# Mutating a minibinder against Echotoxin-2

The target is Echotoxin-2: MIAGITAAVAAGSSLAGTTVSALTSSGGYSVACGIETANWTKYTLEKPTAFNDGGLIKTPPIDILPGVKEAMVAHKTGGTATGTYGSVSWVVKDRRAVVMWAVPFNHDYYTNWLAVGLTKPGYTEHDPHWYNTMYYKNSTETFSFKRKQFYNDVSALSFSDGEFEIEGNMGSTHITNMHIIVRPCNKQDYAPSLLKALNKD

The starting minibinder is: QRAELLTAAEKKEARRRLGEALPGPGPFPASLQEEVEKQKAKLDRVLDDPDQATPENALAVFKEIPEELRNPRFQ

Predicted structure:
């Protein structure tokens, strides 16, 4: 079921003729994070917004059409002993789906972290402080999330608000890729192309 | 003095735990950066010394972390 859906997700313009892994490693930076986000919902993931707390974005986030996956790429600031970290989000229906990444330069002391979350319906603005919130603090009444270290156990992390679920995993290395899925909890909210894949023999 | 040395795996875990106890990597006052690096250097000196990498010496580094550094989530 999920494997069939994954195969039916179309590569969008940021992934035309390439892969997230190829994009992530193409800059030659010693620390980089590619973020592939798949939209399983019938809604466009729109108004992409990112904030860098460290490093730079090479390939920016774009709108993600229903049934499509797209990529963004962030990396360390060249010539520095820094990592890449920040947050990115999209509006889905009436809220934001939010992803936090942390890929530190110094893996002797620090590890990779991922967080995923959803704002309360009606809260559609990106908060430039979400990296700090998702890395250091707890969920609030208007923004709920989970965080996980990706070190020894790299199994996926997920959070659901009952209408949408956001799931993610990432590698534990300095040049690493995240794979994010935004999916509906209800079958009627699936992208039409994916619903066809679910109903095929 | 102390006979039992930390294994390579235990040294790796000690460093990871120190990273969890200190601020970073992330937004925190730049004025704390030098002190954070001093704490890492103290642990590196213990763990990189073939005769001093004992549980007691590593624990001493953790116990000596300045109070202003110990809880990054409230700074």
């Amino acid at each position: 079921m999920i494997a069939g859906i994954t195969a039916a997700v179309a590569a969008g313009s940021s992934l035309a003729g390439t892969t997230v892994s190829a994009l992530t490693s193409s800059g030659g930076y010693s620390v980089a994070c590619g973020i592939e986000t798949a939209n399983w919902t019938k809604y466009t993931l729109e108004k992409p917004t990112a904030f860098n707390d460290g490093g730079l974005i090479k390939t920016p986030p774009i709108d993600i059409l229903p049934g499509v996956k797209e990529a963004m790429v962030a990396h360390k600031t060249g010539g520095t002993a820094t990592g890449t970290y920040g947050s990115v989000s999209w509006v889905v229906k009436d809220r934001r789906a939010v992803v936090m990444w942390a890929v530190p330069f110094n893996h002797d002391y620090y590890t990779n972290w991922l967080a995923v979350g959803l704002t309360k319906p009606g809260y559609t603005e990106h908060d430039p402080h979400w990296y700090n919130t998702m890395y250091y603090k707890n969920s609030t009444e208007t923004f709920s999330f989970k965080r996980k270290q990706f070190y020894n156990d790299v199994s996926a992390l997920s959070f659901s608000d009952g209408e949408f679920e956001i799931e993610g995993n990432m590698g534990s290395t300095h040049i690493t890729n995240m794979h994010i899925i935004v999916r509906p909890c209800n079958k009627q909210d699936y992208a039409p192309s994916l619903l066809k894949a679910l109903n095929k023999d | 003095q102390r006979a039992e040395l930390l294994t390579a795996a235990e040294k790796k875990e000690a460093r990871r735990r120190l990273g969890e106890a200190l601020p970073g990597p992330g937004p925190f006052p730049a004025s704390l950066q030098e002190e954070v690096e001093k704490q890492k250097a103290k642990l590196d000196r213990v763990l990189d010394d073939p005769d001093q990498a004992t549980p007691e010496n590593a624990l001493a580094v953790f116990k000596e972390i300045p109070e202003e550094l110990r809880n990054p989530r409230f700074q």

All structures and effects on binding described here come from computation, and none has been measured.

## R15Q

We begin with R15Q, in the binder's first helix, which diminishes predicted binding. The arginine lies against target Y109, and with glutamine there the binder can no longer be placed with confidence. The shorter, neutral side chain is probably a poorer partner for an aromatic ring, so the starting sequence remains our working design.

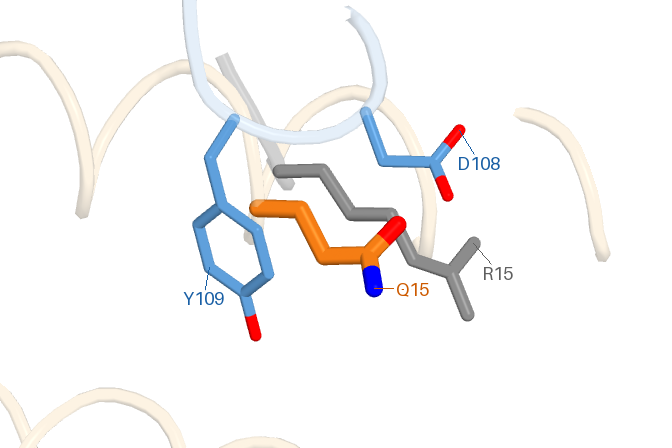
R15Q beside target D108 and Y109, with the old side chain in gray, the new one in orange and target residues in blue. Here and below, any dashes link polar atoms that lie close in one sampled model; the text follows the consensus of the predictions, so the two can differ.

## D44E

Given D44E, in the second helix, the mutant is expected to roughly equal the working design. Aspartate rests against target Y109 and hydrogen-bonds to it, while the longer glutamate keeps only the hydrogen bond. Elsewhere, binder P27 picks up target Y85, but binder K12 and R73 lose their packing against target Y151 and Y136, respectively. We keep D44.

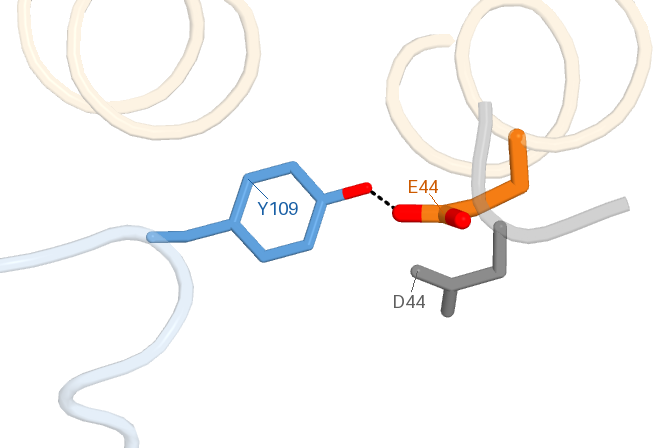
D44E beside target Y109.

## E20D

For E20D, in the first helix, essentially no effect on affinity is expected. Either acid only grazes target Q149, so shortening the side chain while keeping its charge seems to put little at stake. E20 stays.

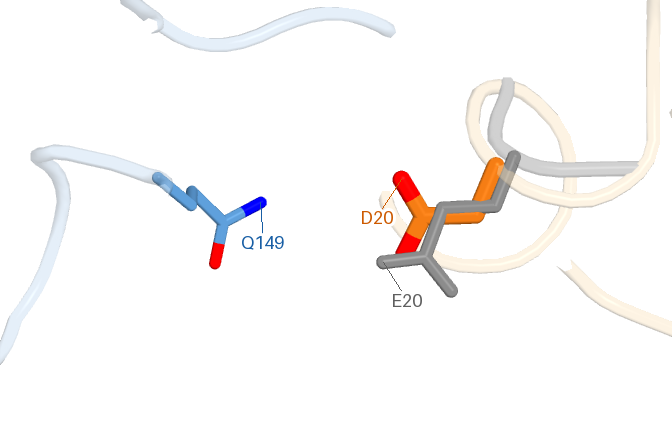
E20D beside target Q149.

## K40Y

With K40Y, in the second helix, predicted binding deteriorates. The lysine lies along target Y109 and Y110, hydrogen-bonding to the first through the backbone and to the second through its side chain. Tyrosine gives no reliable complex, perhaps because a broad, rigid ring cannot follow the path of a flexible chain.

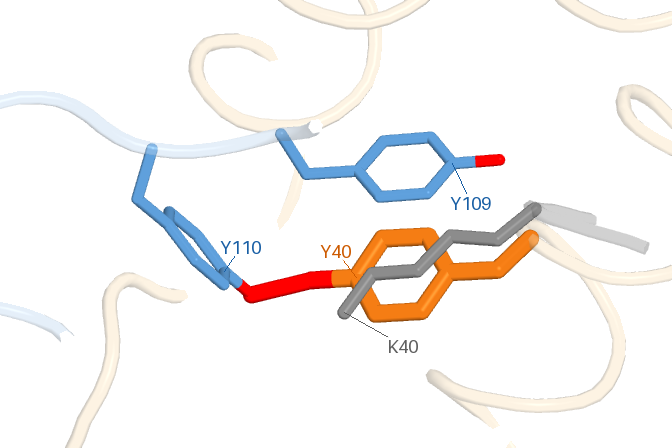
K40Y beside target Y109 and Y110.

## K12Y

Here we examine K12Y, in the first helix, and modelled binding is diminished. The lysine leans against target Y151. One might imagine two tyrosines stacking there, but the mutant has no trustworthy placement, so its contacts cannot tell us why it suffers.

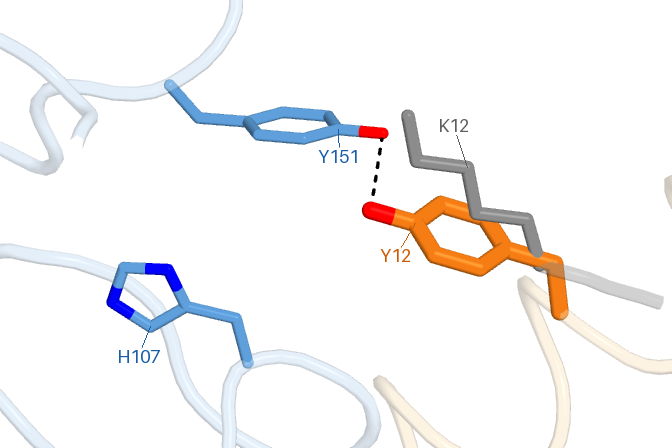
K12Y with target H107 and Y151.

## K12R

Given K12R, the mutant is expected to bind about as well as the working design. Arginine preserves the contact with target Y151 and adds a hydrogen bond to it, without a clear benefit. Set beside K12Y, this suggests that a flexible, positive side chain suits the position. We retain lysine.

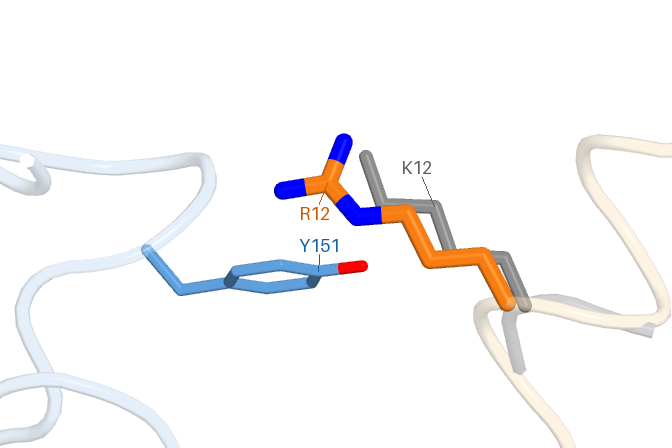
K12R beside target Y151.

## R16F

The predicted effect of R16F on affinity is detrimental. This first-helix arginine sits against target T111 and Y151, and phenylalanine leaves the binding mode uncertain. The site may need arginine's reach or its polar tip, neither of which a phenyl ring offers.

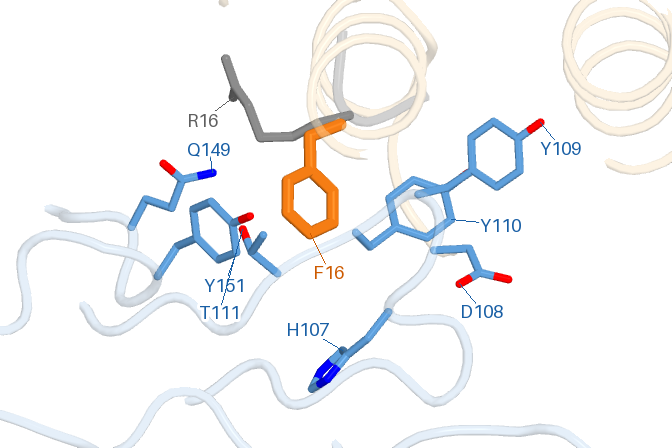
R16F with target H107, D108, Y109, Y110, T111, Q149 and Y151.

## R73L

With R73L, in the binder's C-terminal loop, predicted binding holds steady. Arginine hydrogen-bonds to the backbone of target Y135 and contacts target Y136, but it also brings a positive charge near target R147. Leucine makes no persistent contact. Lost attraction and relieved repulsion may cancel, and R73 stays.

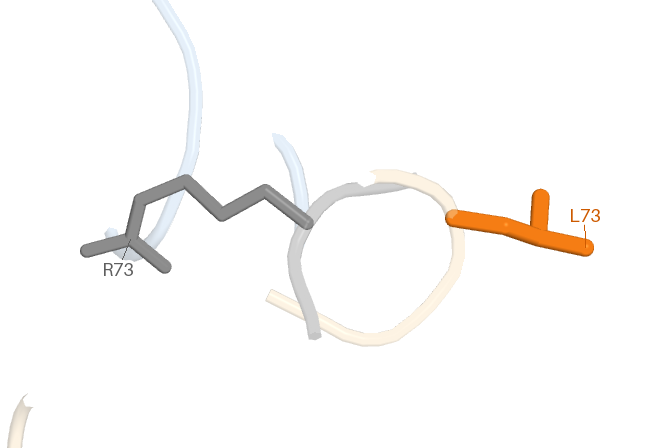
R73L, with the old binder laid onto the new pose and no target residue near enough to draw.

## L43M

Next we examine L43M, in the second helix, which enhances predicted binding. Leucine hardly reaches target Y109, whereas methionine settles against it. The longer, unbranched chain probably closes a small gap, and its polarizable sulfur is a good partner for an aromatic ring. This mutant becomes the working design.

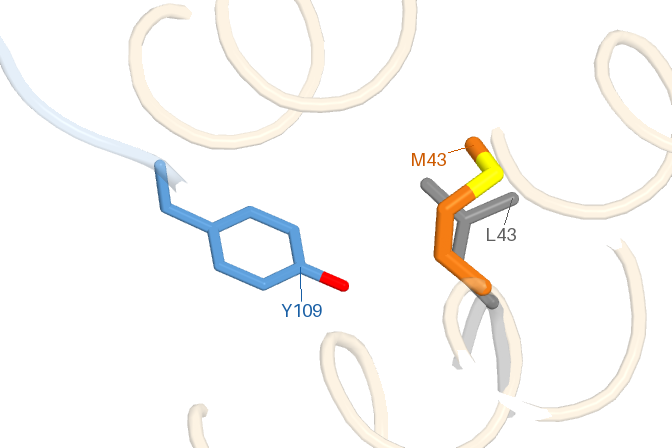
L43M beside target Y109.

## G24D

Given G24D, in the loop after the first helix, the mutant is expected to fall far short of the working design. Glycine makes a backbone hydrogen bond to target Y136, and with aspartate no convincing complex emerges. A charged side chain is probably hard to accommodate where the backbone approaches the target so closely.

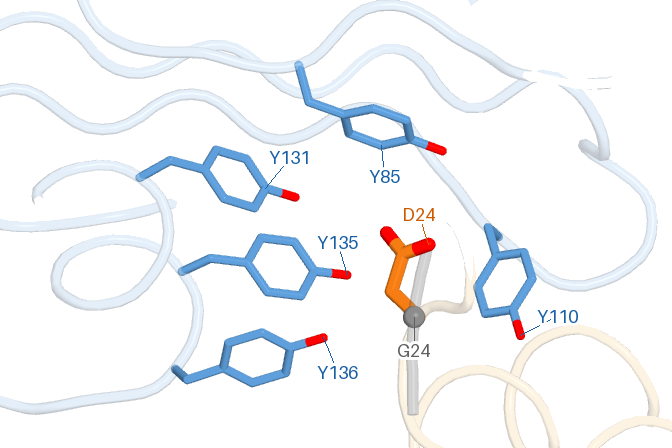
G24D with target Y85, Y110, Y131, Y135 and Y136.

## K40M

The computed effect of K40M on affinity is beneficial. In the current working design, the lysine contacts target Y109 and makes a backbone hydrogen bond to it. Methionine keeps both interactions and also lies against target Y110, while binder F74 gains contact with target W113. Unlike the earlier tyrosine, methionine preserves lysine's slender shape, and it may fit these rings better without a charge. K40M joins L43M in the working design.

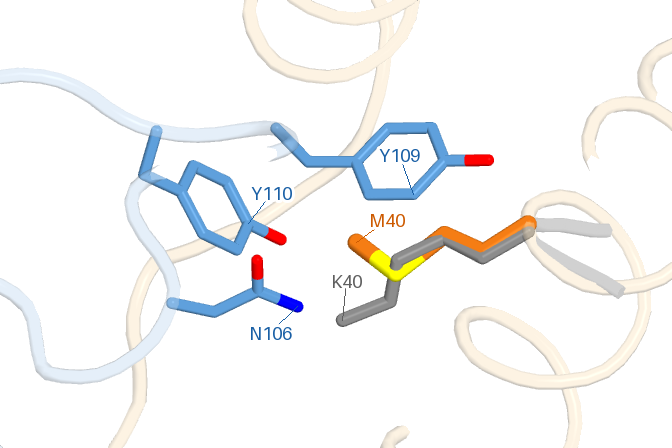
K40M with target N106, Y109 and Y110.

## G24D with M40 present

With G24D repeated on the new working design, predicted binding deteriorates. This time there is a complex to inspect. Aspartate hydrogen-bonds to target Y85 and nestles against it and target Y110, but of glycine's backbone bonds to target Y135 and Y136, only the latter survives.

Binder P23 and F28 gain contact with target Y136, while binder P25 loses target Y85, P104 and Y135. The loop apparently pays more to accommodate aspartate than the new contacts return, so glycine stays.

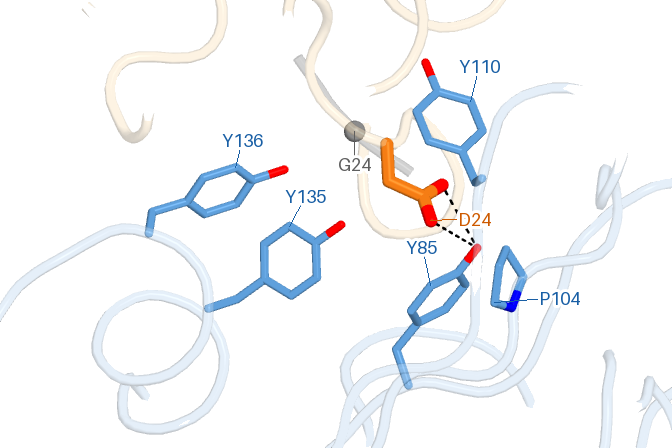
G24D with target Y85, P104, Y110, Y135 and Y136.

## M40G

Here we examine M40G, which greatly diminishes predicted binding. Glycine removes the side chain that lies across target Y109 and Y110, and the binder's placement becomes unreliable. It may also loosen the second helix. Together, the mutations here point to a need for a long, flexible side chain.

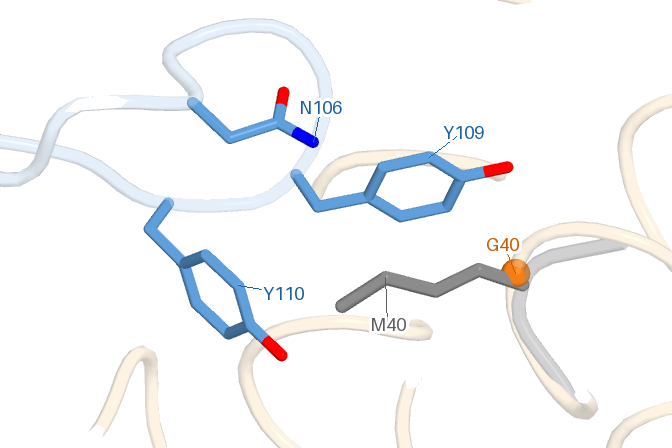
M40G with target N106, Y109 and Y110.

## F74Y

Given F74Y, in the C-terminal loop, the mutant is expected to roughly match the working design. Phenylalanine touches target W113 and Y135, while tyrosine holds no lasting contact. Those interactions therefore seem to contribute little, and the mutation is not carried forward.

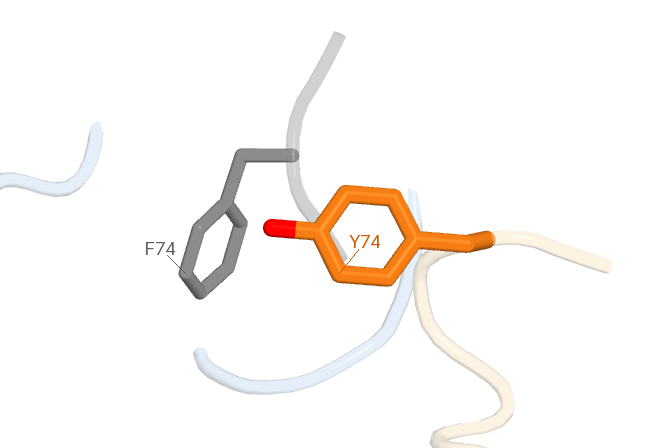
F74Y, with the old binder laid onto the new pose and no target residue near enough to draw.

## G19W

The predicted effect of G19W on affinity is strongly detrimental. This first-helix glycine just brushes target Y109 and Y110, and tryptophan leaves no dependable binding mode. Sparse contact need not mean spare room: the helix probably passes too close to these tyrosines to admit an indole.

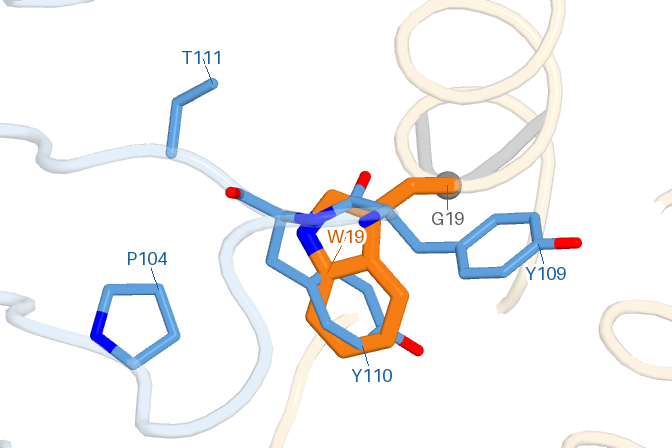
G19W laid onto the earlier design's pose, with target P104, Y109, Y110 and T111.

## P23L

With P23L, in the loop after the first helix, predicted binding improves greatly. Leucine retains the backbone hydrogen bond to target Y110 and adds packing against target Y136. Binder P72 also meets that tyrosine, while binder K12 and F74 let go of target Y151 and W113, respectively. Better burial of target Y136 plausibly explains the gain, though releasing proline's backbone constraint may help. P23L enters the working design.

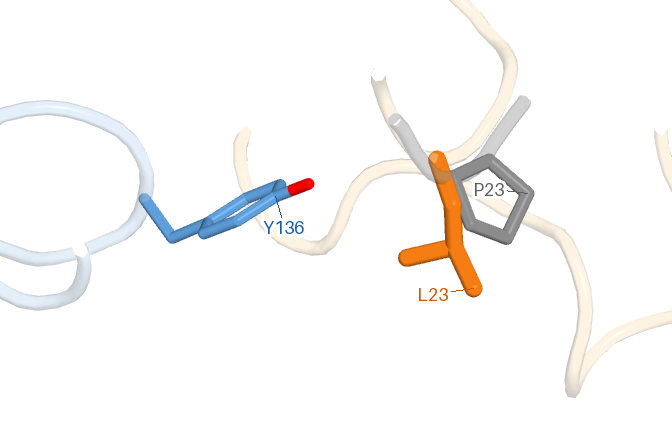
P23L beside target Y136.

## V36I

Here we examine V36I, in the second helix, and modelled binding is diminished. Valine and isoleucine both only skim target Y110, so the contacts do not explain the loss. We keep valine.

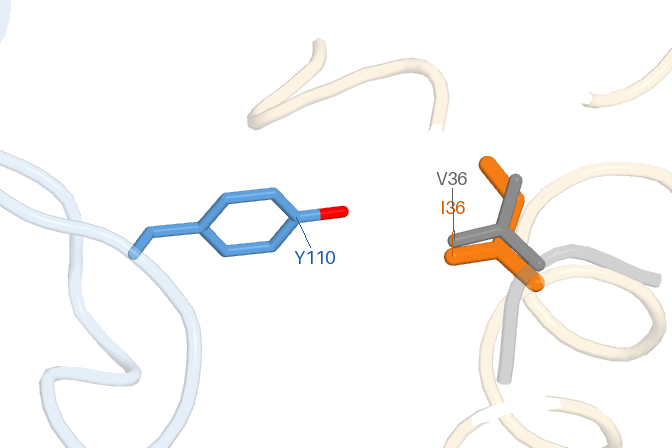
V36I beside target Y110.

## L43M, K40M and P23L together

The best design carries L43M, K40M and P23L. Its interface is confidently modelled, and it is predicted to bind far better than the starting minibinder.

Its sequence is: QRAELLTAAEKKEARRRLGEALLGPGPFPASLQEEVEKQMAKMDRVLDDPDQATPENALAVFKEIPEELRNPRFQ

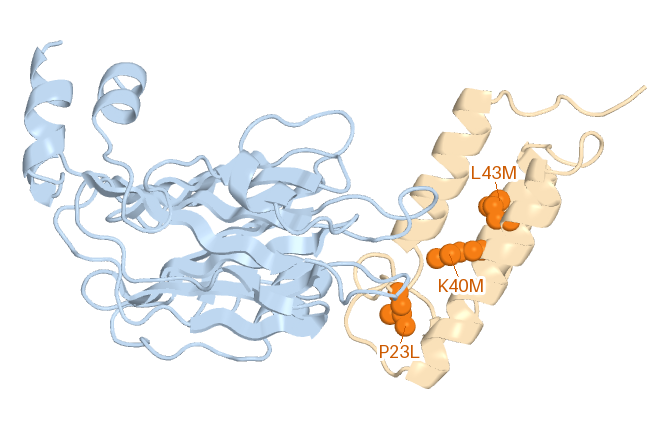
The final complex, with the target in pale blue, the binder in pale orange and the side chains changed by P23L, K40M and L43M as orange spheres.

## What Echotoxin-2 wants from a binder

The predictions favor a binder that covers the target's tyrosines with flexible, nonpolar side chains while preserving backbone hydrogen bonds. Target Y109 is central, surrounded by binder R15, L18, M40, M43 and D44. Methionine is preferred at 40 and 43, and either acid can supply the hydrogen bond at 44. In the binder's loop, leucine at 23 links target Y110 and Y136, glycine at 24 allows a close backbone approach, and P25 rests against target Y85, P104 and Y110.

Along the first helix, the models favor keeping arginine at 15 and at 16, which faces target T111 and Y151, and either lysine or arginine at 12. Binder positions 20, 73 and 74 tolerate the mutations tried. The predictions argue against aromatic rings at binder positions 12, 16, 19 and 40, however inviting the target's tyrosines look. They also disfavor aspartate at 24, isoleucine at 36 and removing the side chain at 40.